Mutations in a minibinder against a Bacillales acetyltransferase

An isoleucine, set between an aspartate and an asparagine in a largely polar loop, was the most distinctive residue of the site on this target, an acetyltransferase from Bacillales. The binder was an 82-residue miniprotein. All structures here were computed, and every change in binding was predicted rather than measured.

Target sequence: MKSTAKRVIKFFLSRYLSIKTKSIIKERCDVNFNTVLEGRNVIHNNVSFSNSKLGYGTYIGKDSKLTNSLIGRYCSIAENVKLITGGHPTNTFVSTHPAFFSTLKQSGFSYVTDTKFNEFKYSDINDMYAVTIGNDVWIGADVKIIGGVNIGDGAIIATGAVVANDLEPYNIYGGVPARRIGTRFTEEEKAFLLSFKWWERETEWISENAFLFSDIKKFMALHSLEYGDGHT

Starting binder: MAKKKFTVYARKSGSDAELEKVGELTLDVTDSGKIAFEELPLVADILDENGFTLASGYLKPADENGISKQFKYDVKLVEIKE

This is the structural model for those sequences.
Amino acid sequence: MKSTAKRVIKFFLSRYLSIKTKSIIKERCDVNFNTVLEGRNVIHNNVSFSNSKLGYGTYIGKDSKLTNSLIGRYCSIAENVKLITGGHPTNTFVSTHPAFFSTLKQSGFSYVTDTKFNEFKYSDINDMYAVTIGNDVWIGADVKIIGGVNIGDGAIIATGAVVANDLEPYNIYGGVPARRIGTRFTEEEKAFLLSFKWWERETEWISENAFLFSDIKKFMALHSLEYGDGHT
Amino acid sequence: MAKKKFTVYARKSGSDAELEKVGELTLDVTDSGKIAFEELPLVADILDENGFTLASGYLKPADENGISKQFKYDVKLVEIKE
Repeated sequence: MKSTAKRVIKFFLSRYLSIKTKSIIKERCDVNFNTVLEGRNVIHNNVSFSNSKLGYGTYIGKDSKLTNSLIGRYCSIAENVKLITGGHPTNTFVSTHPAFFSTLKQSGFSYVTDTKFNEFKYSDINDMYAVTIGNDVWIGADVKIIGGVNIGDGAIIATGAVVANDLEPYNIYGGVPARRIGTRFTEEEKAFLLSFKWWERETEWISENAFLFSDIKKFMALHSLEYGDGHT
Repeated sequence: MAKKKFTVYARKSGSDAELEKVGELTLDVTDSGKIAFEELPLVADILDENGFTLASGYLKPADENGISKQFKYDVKLVEIKE
């Protein structure tokens, strides 16, 4: 009866979120009352997204496990993307086994009465999220993200990468561990986009200007003139 | 939730430089004293407006000296009390 009641509550929560935000939450997703969707989101089958926030227009591919994530707008997150939390000491401690540093009893027991090592890294100043992902980020399939990282606006993460460090904006990363393998734009173009923040504009404006999104130089030329009012 | 004012200090990470005042922000702060998470991108914006090149992002947890990181910057927020 309690398990049945939980399933009924989760069903109605998913339906409520979907209707309220014009979003689609597919089957077997794990969302809770702390899940926030900004709108026009698609959460594919078997996605974990409890205690998380998803910005406008972002979608998450099937089987992705992203509980405790703060994710911005217009991101493309492929299938099987996983947030990996729970660290172990790699030096100073005699053992890496949590019985010697954690009270969580991961193997059913502990030899300590208080925490000796901070197992969980957070990505935000409020210690709420294990990962913070900006806007216009593309994450390829089978990417793993170590807890505590920030992924900058416009970053691209190649399929199969393991992200163990913060990723700077508008760069392209790949490999294990992920390293910069390219960049999307010149430094001048990155600075413009980070200041302009097109993803914060009204959706009507974005729709009307979508024809410029295929060419960064045309996009900048038009909007620099609009911002240069009174200068030139 | 209440608005509070902060002086923003920053330097490039790994620099010998002292933290320098780069601006001020007014942020929403929860009753528990936490910065509202919707406000964290605004910290990045003020640093960008002062000539720093920053991503939209969130400050990491502060260290024992109250210093947070955002990519290549060390950042400290100091509340302005009036």

In the starting model, a binder loop running from A55 to P61 lay across the site and reached that isoleucine, target I125. Binder K34 and I35 met the neighbouring target N126, while binder F37 and Y58 rested on target L70. Each mutant was made from the current lead, which at first was this starting design.

The first mutation, A55I, replaced a binder loop alanine that rested against target P169. The mutant was far inferior by the score. It could not be placed on the target with confidence, so there were no new contacts to read. The space beside the proline ring probably suited a methyl group better than a bulky, beta-branched side chain.

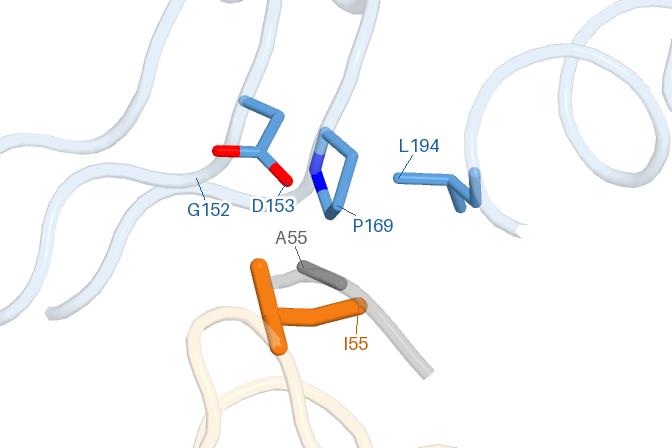
A55I near target D153, P169 and L194, with the old side chain in gray, the new one in orange and target residues in blue. Throughout, dashed lines are the polar contacts of just the one model drawn; only those that persist from model to model count as bonds in the text.

L59N changed a loop leucine that lay against target I125 and shared a backbone-to-backbone hydrogen bond with it. By the score, this was far inferior to the current lead, and no reliable complex emerged. Asparagine could in principle make the same backbone bond, so the likely loss was leucine's nonpolar cover over the isoleucine.

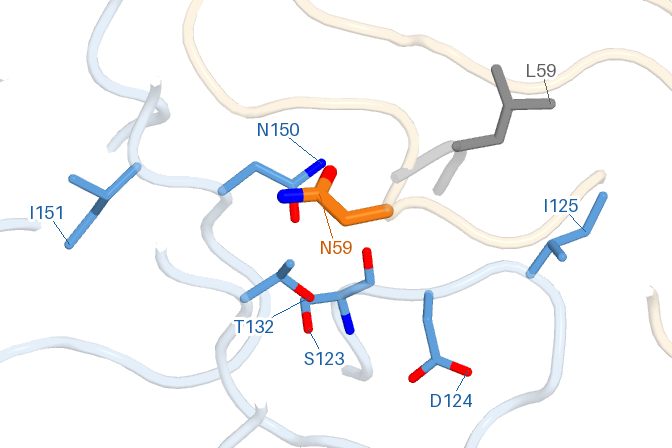
L59N, with target D124, I125, T132 and N150.

Binder K60, next along the loop, formed a salt bridge with target D166 and a hydrogen bond to the backbone of target G148. K60A proved inferior by the score, and by a wide margin. Its position on the target was uncertain. Alanine has neither the reach nor the charge for those interactions, which may have anchored the loop.

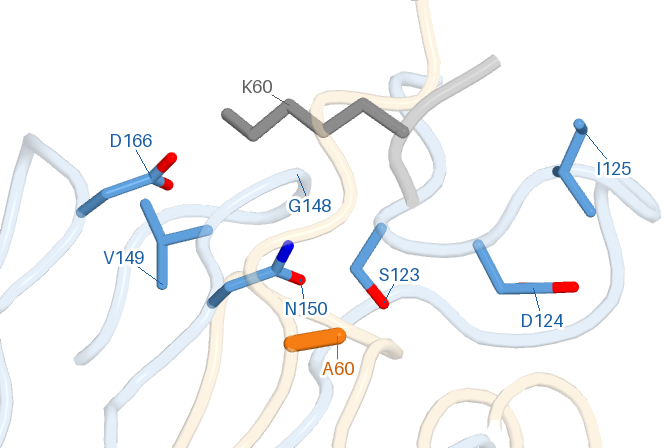
K60A, with target G148, N150 and D166.

P61F put an aromatic side chain where a loop proline had nestled against target Y122, D124 and D127. The result was far inferior by the score, with no dependable binding geometry. Phenylalanine may have been too large for the spot, or the loop may have needed proline's restraint on its backbone.

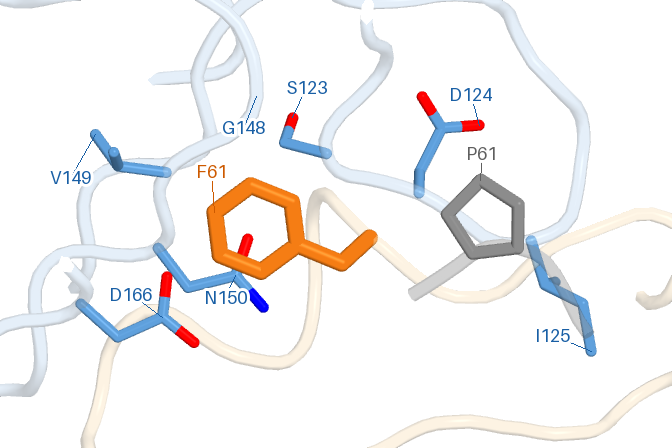
P61F, with target S123, D124 and I125.

In the binder's first helix, D45S removed a carboxylate that paired with target K197. The score put this mutant far below the current lead, which remained the starting design. No trustworthy arrangement of the two chains was found. Serine cannot form a salt bridge, so the loss of negative charge near the lysine was a plausible cause.

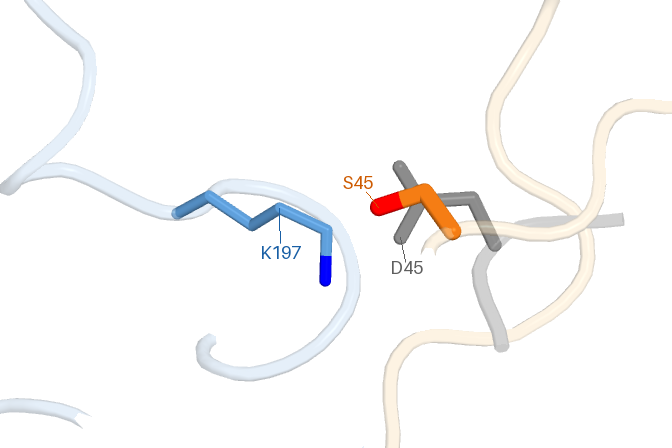
D45S, with target K197.

L25V shortened a residue in the binder's second strand that had no lasting contact with the target. It was superior by the score and became the current lead. V25 did not engage the target either, but contacts shifted elsewhere. Binder K34 gained a salt bridge with target D127, and binder D48 gained one with target K197. Target N150 took a hydrogen bond from binder S56 and lost its bond to the backbone of binder Y58. Valine favors strands and may have adjusted the fold, though any link to these shifts was indirect.

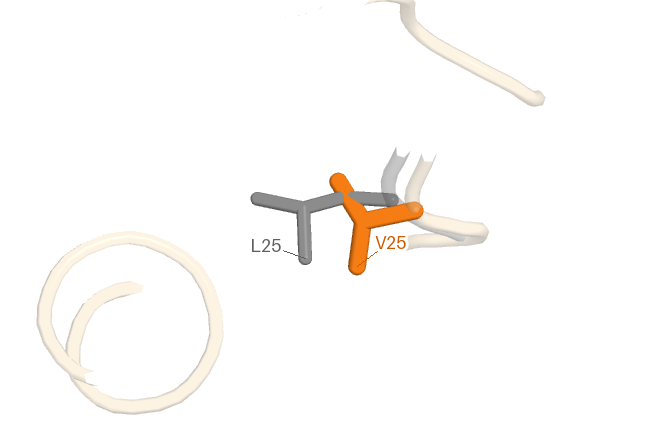
L25V, with no target residue near enough to draw.

A36V enlarged a binder loop alanine that only grazed target N126. Against the current lead, now carrying L25V, it was far inferior by the score and gave no credible docked structure. Position 36 lay between binder I35 and F37, both in contact with the target at the start, so a branched side chain may have distorted that stretch.

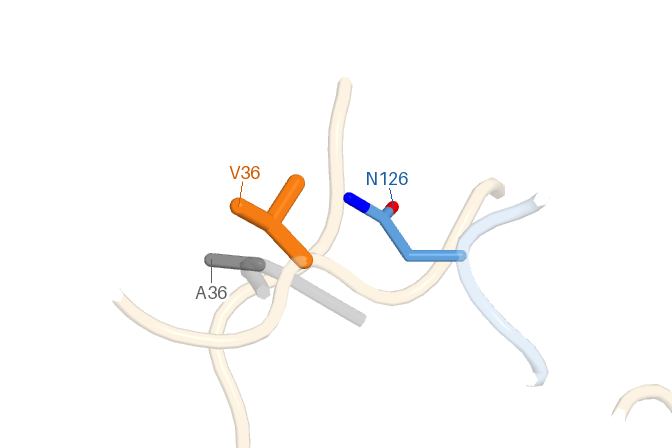
A36V, with target N126.

A55N placed a polar amide at the loop position where alanine met target P169. This mutant came out inferior by the score. N55 kept the proline contact and made a main-chain hydrogen bond with the backbone of target D153. Binder E38 gained a salt bridge with target K53, and binder T53 settled on target L194. Meanwhile, binder K34 lost its bridge to target D127, and binder F71 left target D166. These mixed changes gave no clear explanation, but together with A55I the result suggested that position 55 preferred a small side chain.

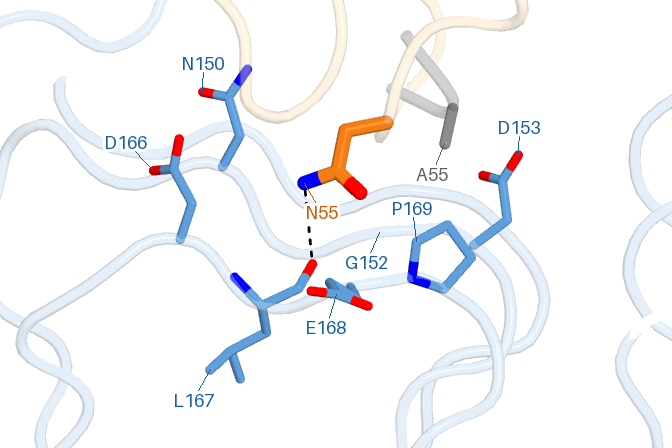
A55N, with target G152, D153 and P169.

A62L lengthened a loop alanine, just past binder P61, that made no consistent contact with the target. By the score it was superior, and it joined L25V in the current lead. L62 now leaned on target I125, as binder L59 already did. Binder K34 traded its salt bridge with target D127 for a hydrogen bond to the backbone of target N126, and binder D48 gained a hydrogen bond to target S195. Less favorably, binder D45 came near the like charge of target E200, and binder F71 lost touch with target D166. Fuller burial of the isoleucine was the likeliest source of the gain.

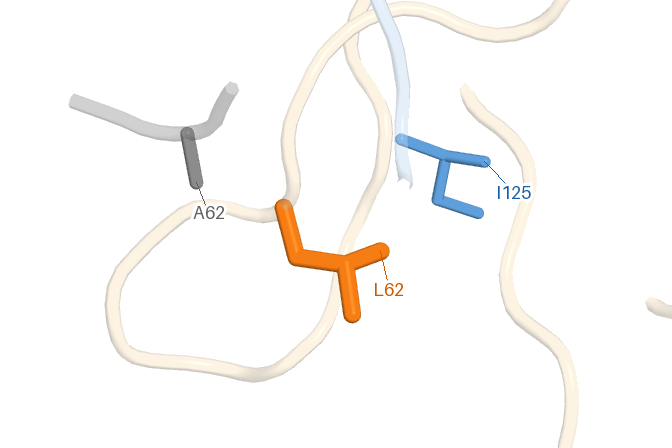
A62L, with target I125.

L59M exchanged the leucine that met target I125 through both side chain and backbone for another nonpolar residue. The mutant was inferior by the score. M59 preserved both interactions, although binder S56 lost its hydrogen bond to target N150. Flexible methionine perhaps fitted less snugly than branched leucine. Read alongside the larger drop for L59N, this implied that both nonpolar character and shape mattered here.

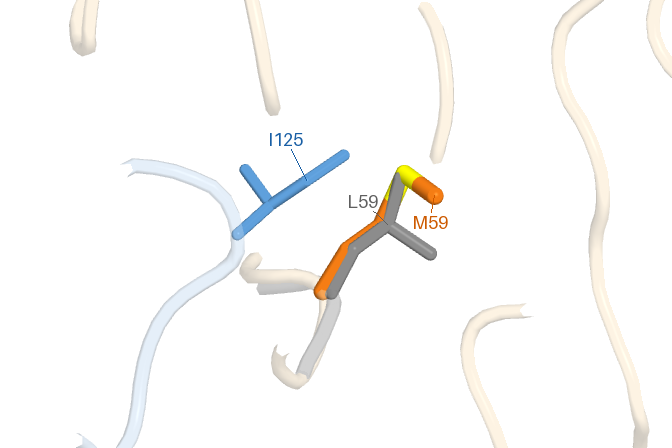
L59M, with target I125.

K81E reversed the charge of a loop residue near the binder's C-terminus that had no regular partner on the target. The score was essentially unchanged, and the mutation was not kept. E81 found no partner either, which probably explained why its charge mattered so little.

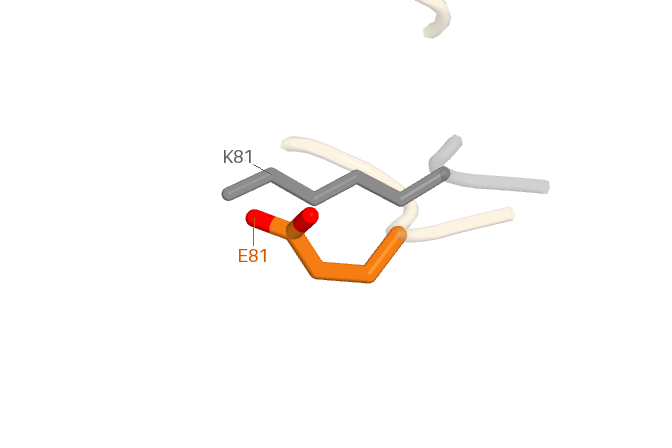
K81E, with no target residue within drawing range.

A36V was next made in the L25V/A62L background, where the loop alanine had no persistent target contact. It was far inferior by the score, and the binder's placement was unresolved. The same outcome in both backgrounds, with almost no contact to lose, pointed to a constraint of local space or backbone shape.

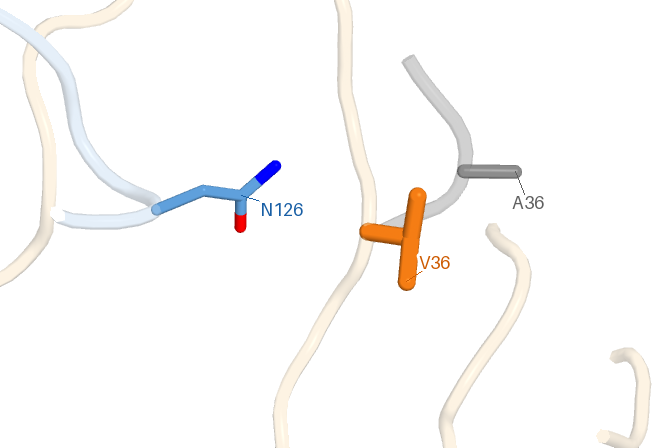
A36V in the L25V/A62L binder, with target N126.

Binder D48, in the first helix, formed a salt bridge with target K197 and both touched and hydrogen-bonded to target S195. D48N, which kept its size but removed its charge, was inferior by the score. N48 lost the serine and only brushed the lysine. Binder D45 took up a salt bridge with target K197 and was no longer close to target E200, and binder S56 rested against target N150. These changes apparently did not make up for the missing carboxylate at position 48.

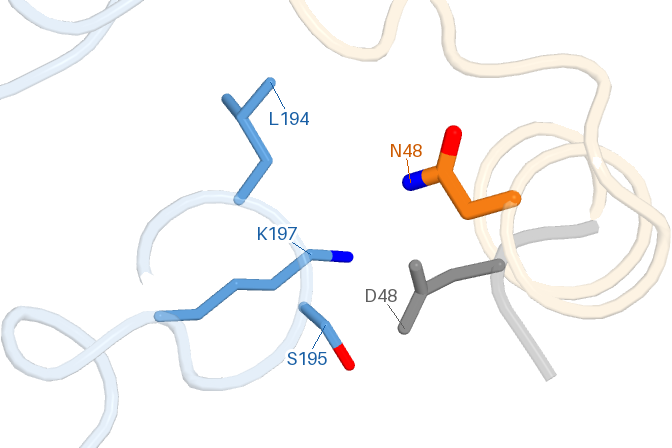
D48N, with target L194, S195 and K197.

E49G removed the side chain of the next residue in that helix, a glutamate with no sustained target contact. Mutant and current lead were about level by the score, so E49 stayed. G49 likewise had no stable contact. Glycine often weakens a helix, but no such cost was evident here.

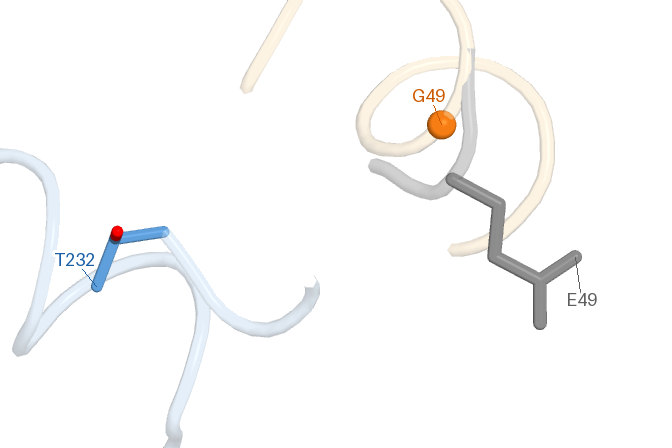
E49G, with target T232.

E39D shortened an acidic side chain early in the first helix, one that did not steadily touch the target. This mutant was superior by the score and became the current lead. D39 made no lasting contact of its own. Binder D45 was no longer near target E200, while binder D48 lost its hydrogen bond to target S195. Relief of charge repulsion may have helped, but the contacts did not settle the reason.

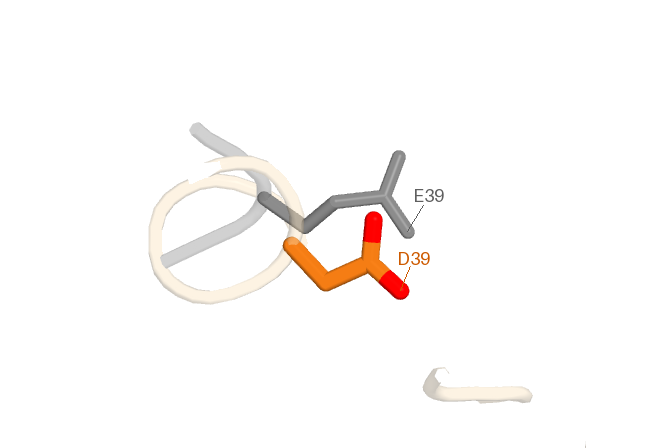
E39D, with no target residue close enough to show.

The best design overall carried L25V/E39D/A62L. It was far superior to the start by the score, and its interface was predicted with confidence.

Final binder: MAKKKFTVYARKSGSDAELEKVGEVTLDVTDSGKIAFEDLPLVADILDENGFTLASGYLKPLDENGISKQFKYDVKLVEIKE

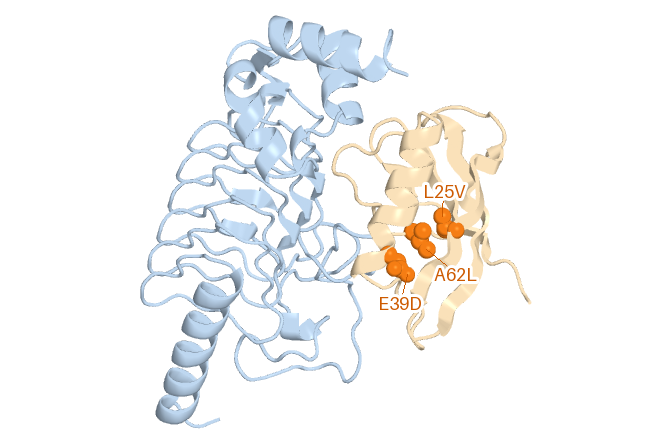
The whole final complex, with the target in pale blue, the binder in pale orange and the side chains of L25V/E39D/A62L as orange spheres.

The predictions favored a binder that covered target I125 with nonpolar side chains, with leucine at binder positions 59 and 62 and a backbone hydrogen bond from 59. Between them, they favored a lysine at 60 to pair with target D166 and a proline at 61 against target Y122, S123 and D124. They also favored an acidic side chain facing target K197, supplied by binder D45 at the start and D48 at the end. Valine at binder position 25 and aspartate at 39 helped without steady contact of their own.

The rest of the modelled interface was not tested by mutation. Binder K34 and I35 hydrogen-bonded to target N126, and binder S56 to target N150. The aromatic rings of binder F37 and Y58 covered target L70, binder F71 lay on target E168 and P169, and binder T53 met target L194.

The predictions argued against enlarging the binder's alanines at 55, beside target P169, and at 36, near target N126. They also disfavored a polar or more flexible residue at 59, an aromatic ring at 61, and removal of the charges that paired with target D166 and K197.